# Recognition of an HNH endonuclease by a nanobody

The target was an HNH endonuclease, or possibly one domain of it.

Target sequence: MECSCTINIDHEGGPDCYREKIVTARKKHRCYECFQDIQPGEQYEYVSGIWDGDPQAYKTCLDCKSIRDTFFDSWTYTQVWDDFHDNFYLEDIPESCISKLTPGSRDRVCEWIESGWEDEGYSQYDQARKEGR

Starting nanobody (VHH): QVQLVETGGGLVQPGGSLKLSCAASGSTSSLQKMGWYRQAPGKQRELVATMADDISHISEDSVKGRFTISRDNAKNTVYLQMNSLKPEDTAVYYCNAWDFTLGPKRYWGQGTQVTVSS

Folding the sequences together gives this model.
Amino acid sequence: MECSCTINIDHEGGPDCYREKIVTARKKHRCYECFQDIQPGEQYEYVSGIWDGDPQAYKTCLDCKSIRDTFFDSWTYTQVWDDFHDNFYLEDIPESCISKLTPGSRDRVCEWIESGWEDEGYSQYDQARKEGR
Amino acid sequence: QVQLVETGGGLVQPGGSLKLSCAASGSTSSLQKMGWYRQAPGKQRELVATMADDISHISEDSVKGRFTISRDNAKNTVYLQMNSLKPEDTAVYYCNAWDFTLGPKRYWGQGTQVTVSS
Repeated sequence: MECSCTINIDHEGGPDCYREKIVTARKKHRCYECFQDIQPGEQYEYVSGIWDGDPQAYKTCLDCKSIRDTFFDSWTYTQVWDDFHDNFYLEDIPESCISKLTPGSRDRVCEWIESGWEDEGYSQYDQARKEGR
Repeated sequence: QVQLVETGGGLVQPGGSLKLSCAASGSTSSLQKMGWYRQAPGKQRELVATMADDISHISEDSVKGRFTISRDNAKNTVYLQMNSLKPEDTAVYYCNAWDFTLGPKRYWGQGTQVTVSS
């Protein structure tokens, strides 16, 4: 609670008929944030609702849920990694916020931060933006 | 080692249509998600659309119903169909792609200009 890590992704409106629950997988499923497998016996978040008149359901592994809940007060399902990458940099992320993550999500966030230090993704995007006149 | 090449940009009159293409080459077997951003002059970049597997997302209400994202997995190519174009759609459109298998890593194309004017 006292960690000031979260940001709001400013969106107009939320879903109608929204339901969320933590379930135990009875078969293999796939996380809609990172596209890694959710194995039988693992817990994951299942949500359903109506977005802009369209019924949707989303499955989120607990590691991606940990990142989402640690860094966002509001979000768009399937876009957590895009929003994280676009709004957070190493100097903006206190170690205390990283310590709140599940071990699996902590490893992935730290690896991504270290990769960003080498500027592979950001450098290409920033160069294209500067050259995109 | 992934290269993304956008094509299909150009000048079009208001109300017209364009179809952008982004072809991925190189080590593409682990790309799970592709999408489009755009940047208008003097504005921040913004997400337009993404697609992963059969899951698509259109980011802005102002483009919903007008823009459609699709993917041809055999060609490692993602498309953005833009209909009913308006002057405010004028921007450089950038393709991106995510590799989540080895760790989250994102790749960008060089961009293609879309200009909507009479």

The site on the target included a helical face bearing Trp81, His85 and the acidic Asp82, Asp83 and Asp86. Beside it lay a polar loop with Thr78 and Gln79, and a stretch of strand and loop presenting Arg30, Tyr32, Cys34, Phe35 and Gln36.

All structures and binding effects described here were computed rather than measured. Every edit was made in the binder, and residues are numbered sequentially along each chain, not by an antibody convention.

## 1. His57 to Thr

With His57 changed to Thr, the binder was predicted to bind about as tightly as the starting design. The CDR2 histidine had rested against target Gln79, whereas the smaller threonine only grazed Thr78 and Gln79. Binder Leu47, in the framework, gained contact with Gln79, perhaps making up the difference. The edit was not kept.

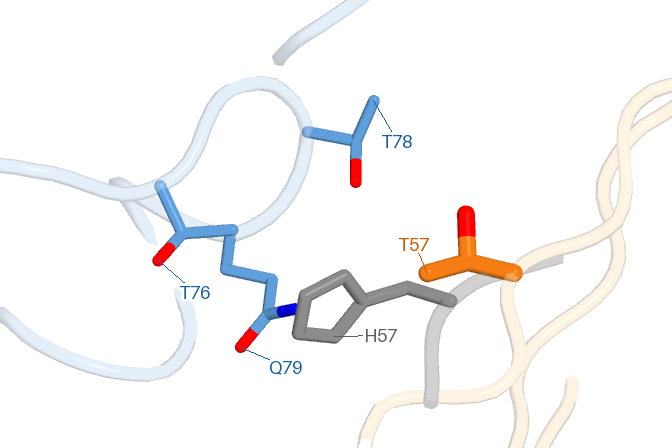
His57 to Thr beside target Thr76, Thr78 and Gln79, with the old side chain in gray, the new one in orange and target residues in blue. Throughout, dashed lines are the polar contacts of just the one model drawn; the text goes by what most predictions agree on, which may be fewer bonds.

## 2. Phe100 to Met

Phe100 to Met, compared with the starting design, was predicted to reduce affinity. This CDR3 ring had lain against target Cys34, Phe35 and Trp81. Methionine retained Cys34 and Trp81, and its backbone hydrogen-bonded to target Arg108, but it lost Phe35, while binder Tyr37 lost its packing against target Asp86. A flexible chain probably covered this nonpolar patch less well than a flat ring. Phenylalanine stayed.

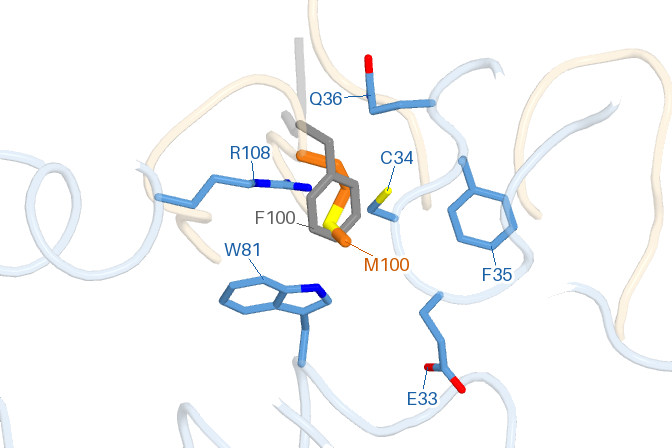
Phe100 to Met, with target Cys34, Phe35, Trp81 and Arg108.

## 3. Phe100 to Glu

In comparison to the starting design, the variant carrying Phe100 to Glu showed a large loss of predicted affinity. Glutamate could not be placed reliably, so its contacts remained unknown. A plausible cause was the cost of stripping water from a carboxylate where the ring had met target Cys34, Phe35 and Trp81. The edit was discarded.

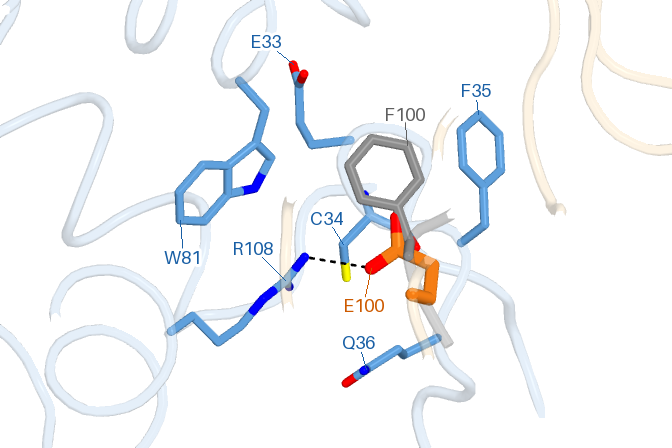
Phe100 to Glu, with target Glu33, Cys34, Phe35 and Trp81.

## 4. Ser59 to Arg

With Ser59 changed to Arg, the binder was predicted to bind more tightly than the starting design. Serine at this CDR2 position had made no lasting contact with the target. Arginine formed a hydrogen bond to target Gln79 and a salt bridge to Asp83, and binder Leu47 also settled against Gln79. Length and positive charge together appeared to bring an unused carboxylate within reach. This variant became the best design so far.

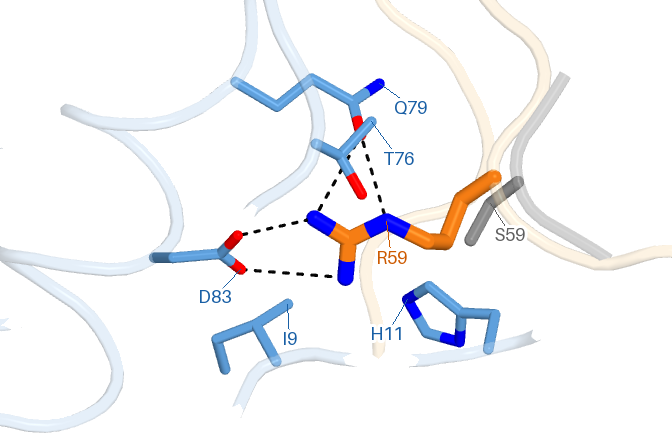
Ser59 to Arg, with target Gln79 and Asp83.

## 5. Ile55 to Arg

Ile55 to Arg, compared with the best design so far, was predicted to preserve affinity. Arginine kept this CDR2 position's contact with target Tyr32 and added hydrogen bonds to target Gln56 and the backbone of Ala57. Meanwhile, binder Phe100 lost contact with target Gln36. The new bonds may have done little more than repay that loss and replace bonds to water. Isoleucine was retained.

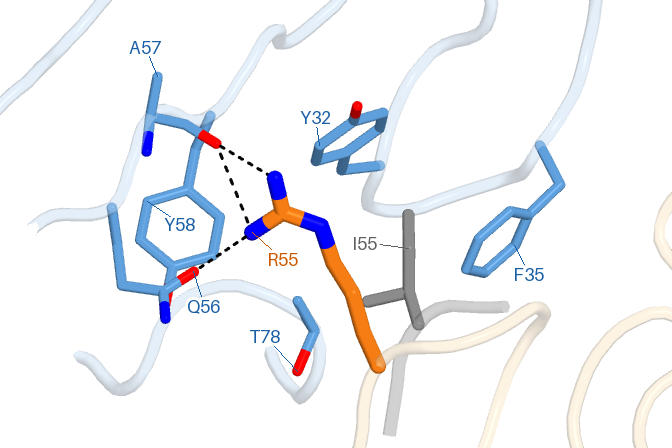
Ile55 to Arg, with target Tyr32, Gln56 and Ala57.

## 6. Pro104 to Ser

In comparison to the best design so far, the variant carrying Pro104 to Ser showed a gain in predicted affinity. The CDR3 proline had leaned on target Trp81 and Arg108. Serine stayed against Trp81 and hydrogen-bonded to target His85 through both backbone and side chain. Proline has neither a backbone NH nor a hydroxyl, so the added polar groups probably explained the gain. Elsewhere, target Phe35 gained contact with binder Ile55 and lost it with binder Lys33. Ser104 was carried forward alongside Arg59.

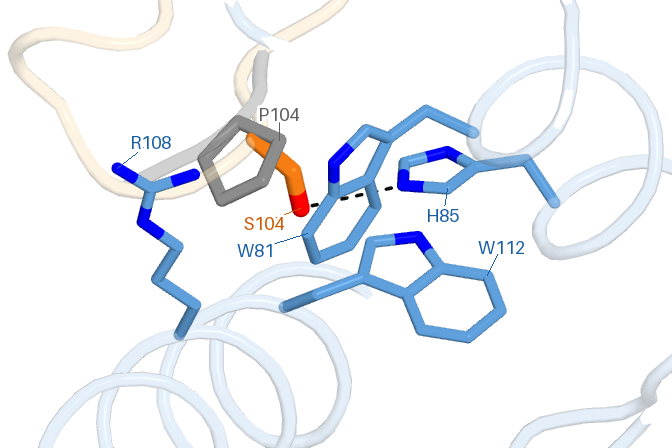
Pro104 to Ser, with target Trp81, His85 and Arg108.

## 7. Phe100 to Leu

With Phe100 changed to Leu, the binder was predicted to bind more loosely than the best design so far. In that design the ring touched target Cys34, Gln36 and Trp81. Leucine did not reach Gln36, and binder Ser104 lost its side-chain hydrogen bond to target His85. Hydrophobic character alone seemed insufficient without the breadth of the ring. The edit was dropped.

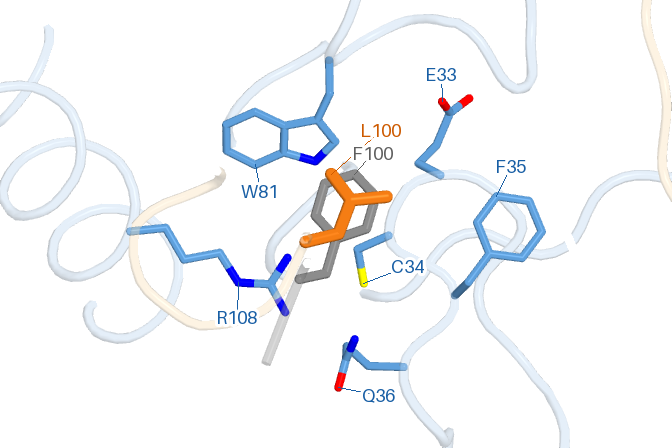
Phe100 to Leu, with target Cys34, Gln36 and Trp81.

## 8. Ser30 to Gly

Ser30 to Gly was predicted to leave affinity about level with the best design so far. Neither residue at this CDR1 position made a persistent contact with the target, so removing the side chain presumably took nothing from the interface. Serine remained.

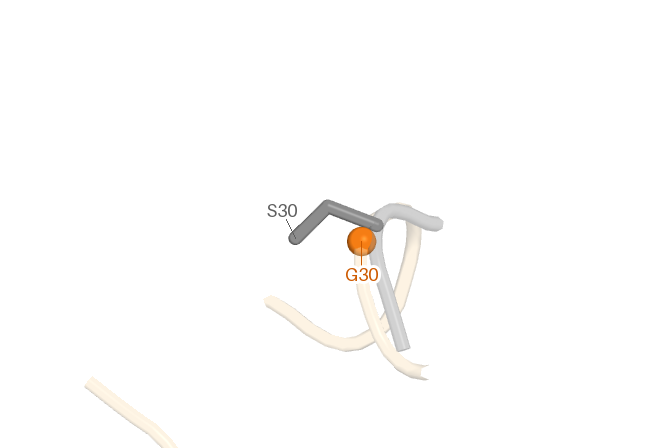
Ser30 to Gly, with no target residue near enough to be drawn.

## 9. Lys33 to Arg

Relative to the best design so far, the variant carrying Lys33 to Arg showed a loss of computed affinity. The CDR1 lysine had hydrogen-bonded to the backbone of target Thr78 and paired with Asp82. Arginine did the same and also touched target Phe35, while binder Tyr37 gained a hydrogen bond to Asp82. These local contacts did not explain the result. Binder Ser104 did lose its backbone bond to target His85, so the bulkier group may have disturbed the fit farther away. Lysine was kept.

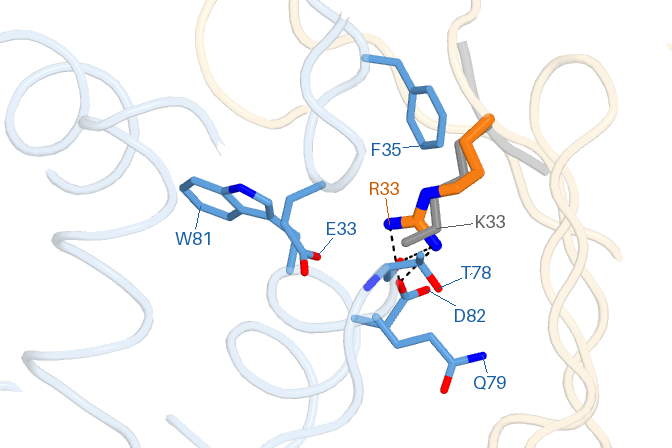
Lys33 to Arg, with target Phe35, Thr78 and Asp82.

## 10. Ser104 to Leu

With Ser104 changed to Leu, the binder was expected to hold the target more loosely than the best design so far. Leucine nestled against target Trp81, Arg108 and Trp112 but gave up serine's hydrogen bonds to His85. Although binder Arg106 gained a bond to His85, binder Ile55 and Phe100 parted from target Phe35 and Gln36, respectively. As with proline, nonpolar contact here seemed worth less than serine's polar pairing. Serine stayed.

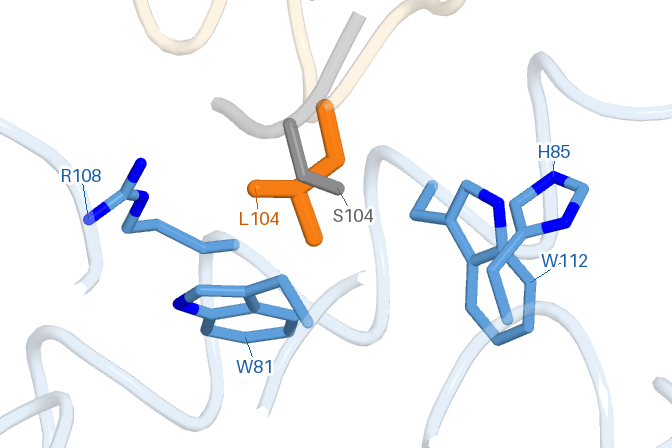
Ser104 to Leu, with target Trp81, His85, Arg108 and Trp112.

## 11. Phe100 to Gln

Phe100 to Gln, compared with the best design so far, was predicted to reduce affinity. Glutamine lost the ring's contacts with target Cys34 and Trp81 and merely brushed Gln36. Binder Ser104 also let go of target Trp81 and His85, suggesting that the ring helped seat the neighboring part of CDR3. The edit was not adopted.

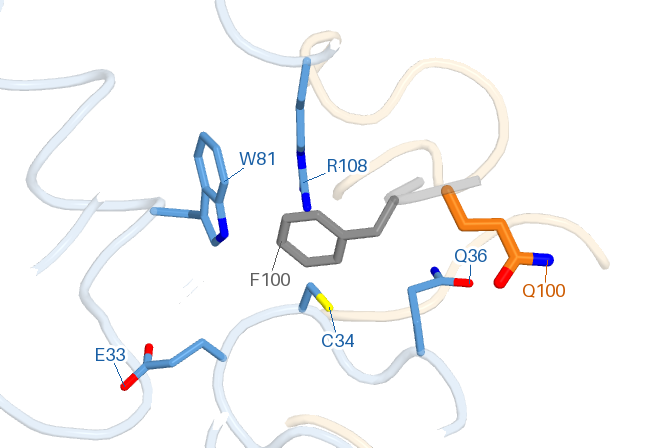
Phe100 to Gln, with target Cys34, Gln36 and Trp81.

## 12. Arg106 to Trp

In comparison to the best design so far, the variant carrying Arg106 to Trp showed a loss of modelled affinity. Both CDR3 side chains lay against target His85, but the neutral indole could not replace arginine's salt bridge to Asp86. The backbone bond from binder Ser104 to His85 also disappeared. Binder Arg45 and Lys105 formed salt bridges to target Asp86 and Asp119, respectively, and binder Tyr37 hydrogen-bonded to target Asp82, apparently without making good the loss. Arginine was retained.

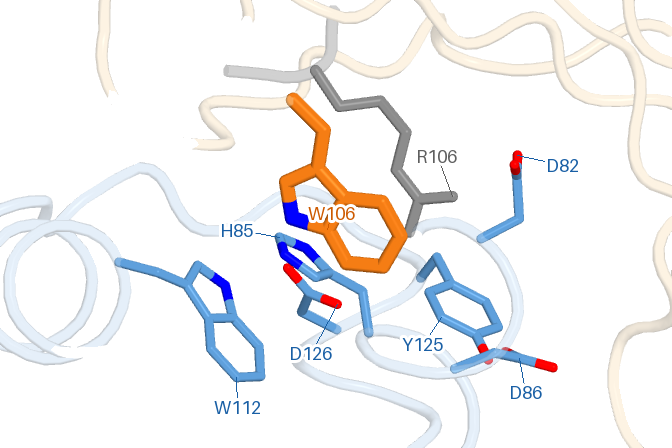
Arg106 to Trp, with target Asp82, His85 and Asp86.

## 13. Phe100 to Lys

With Phe100 changed to Lys, the binder was predicted to bind more weakly than the best design so far. Lysine left target Cys34 and Trp81 and only skimmed Gln36. Binder Ser104 lost its contact with Trp81 and its backbone bond to target His85. Since glutamate had also fared poorly, this patch appeared to prefer a nonpolar ring to a charge of either sign. The edit was set aside.

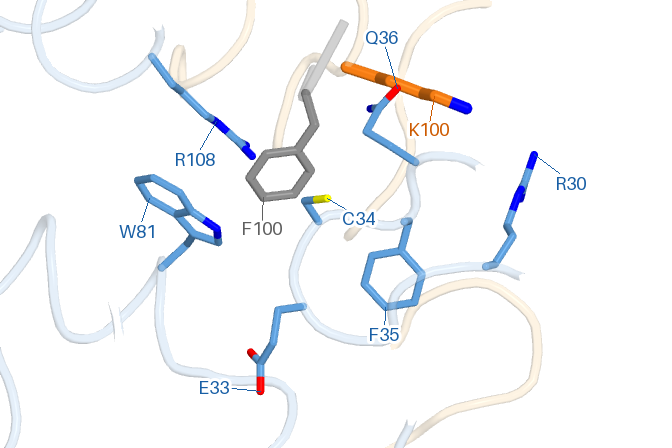
Phe100 to Lys, with target Glu33, Cys34, Gln36 and Trp81.

## 14. Asp53 to Phe

Asp53 to Phe, compared with the best design so far, was predicted to preserve affinity. The CDR2 aspartate had formed a salt bridge with target Arg30, whereas phenylalanine rested against Arg30 and Phe35. Binder Lys33 regained contact with Phe35, and the backbone of binder His57 hydrogen-bonded to target Gln79. These additions may have roughly balanced the lost ion pair. Aspartate stayed.

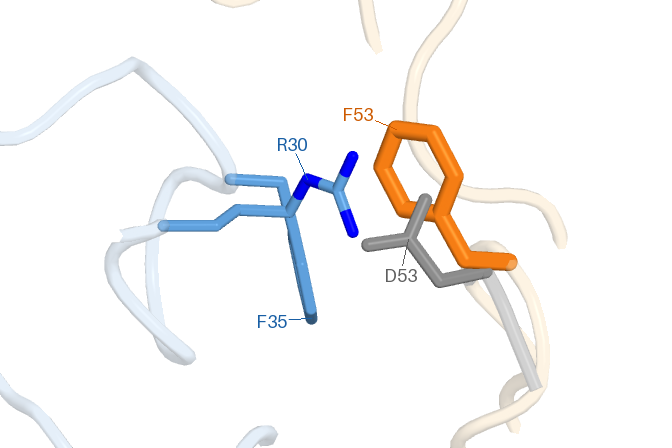
Asp53 to Phe, with target Arg30 and Phe35.

## 15. Gln32 to Ile

Against the best design so far, the variant carrying Gln32 to Ile showed essentially no change in predicted affinity. Both CDR1 side chains touched target Phe35, and binder Lys33 gained contact with the same ring. Glutamine apparently supplied adequate surface already, leaving little for a more hydrophobic residue to add. The edit was not kept.

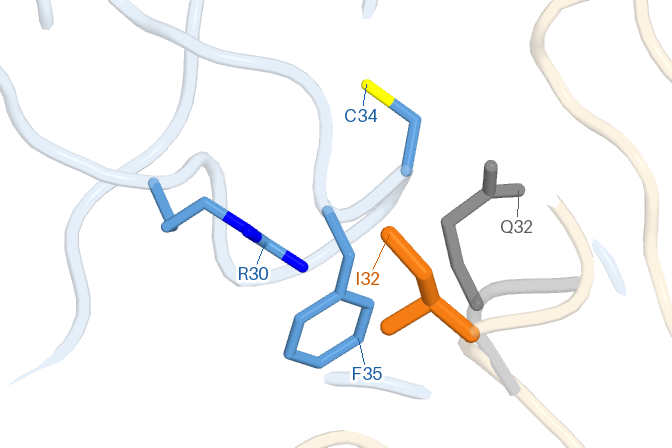
Gln32 to Ile, with target Arg30, Cys34 and Phe35.

## 16. Arg59 to Ser

With Arg59 returned to Ser, the binder was predicted to bind more loosely than the best design so far. The hydrogen bond to target Gln79 and the salt bridge to Asp83 vanished, and binder Thr50 lost its packing against Gln79. The reversal indicated that arginine still contributed with Ser104 present, and Arg59 was retained.

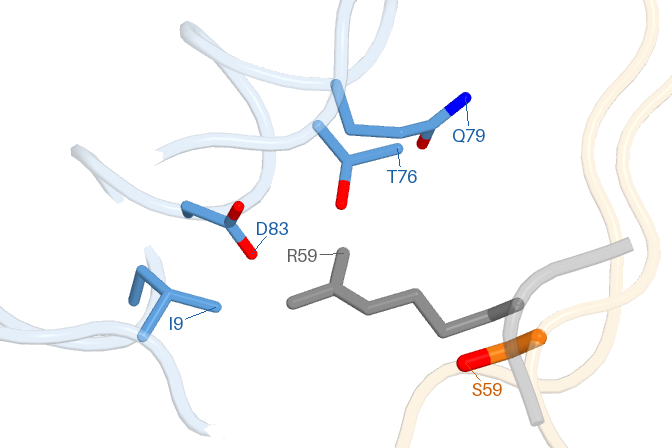
Arg59 to Ser, with target Gln79 and Asp83.

## 17. Asp53 to Glu

Asp53 to Glu, compared with the best design so far, was predicted to maintain affinity. The longer acid kept the salt bridge to target Arg30 and added contact with Phe35. Together with the phenylalanine variant, this suggested a tolerant position where extra contact brought little reward. Aspartate remained.

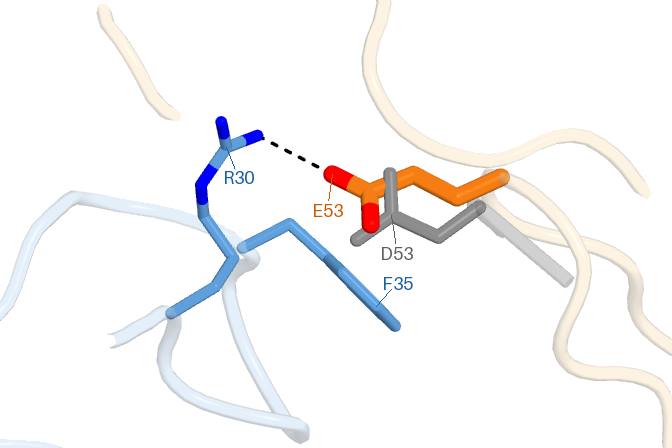
Asp53 to Glu, with target Arg30 and Phe35.

## The final design

The best design overall combined Ser59 to Arg with Pro104 to Ser. It was predicted to bind far better than the starting nanobody, and its interface was modelled with confidence.

Final sequence: QVQLVETGGGLVQPGGSLKLSCAASGSTSSLQKMGWYRQAPGKQRELVATMADDISHIREDSVKGRFTISRDNAKNTVYLQMNSLKPEDTAVYYCNAWDFTLGSKRYWGQGTQVTVSS

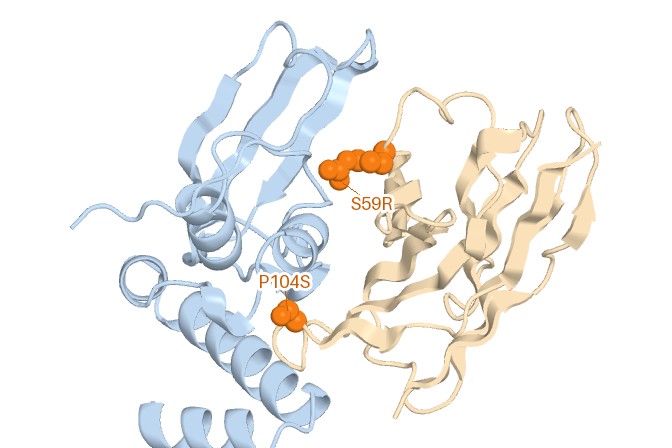
The final complex, with the target in pale blue, the binder in pale orange and the edited side chains, Arg59 and Ser104, as orange spheres.

## What this target wants from a binder

The predictions favored positive side chains facing the target's acidic helix: binder Lys33 at Asp82, Arg59 at Asp83 and Arg106 at Asp86. They also favored the aromatic ring of binder Phe100 against target Cys34, Gln36 and Trp81, and the small, polar Ser104 hydrogen-bonded to target His85. Binder Trp98 and Tyr37 engaged the same helix, but neither was edited, so their importance went untested.

The models disfavored aliphatic, polar or charged replacements for binder Phe100, proline or leucine at 104, and removal of the positive charge at 59 or 106. Even the charge-preserving Lys33 to Arg lowered predicted affinity. The edits tried at binder positions 30, 32, 53, 55 and 57 made little difference, even where they added contacts. The predicted gains came where a side chain found a complementary polar partner on the helix while the aromatic contact stayed in place.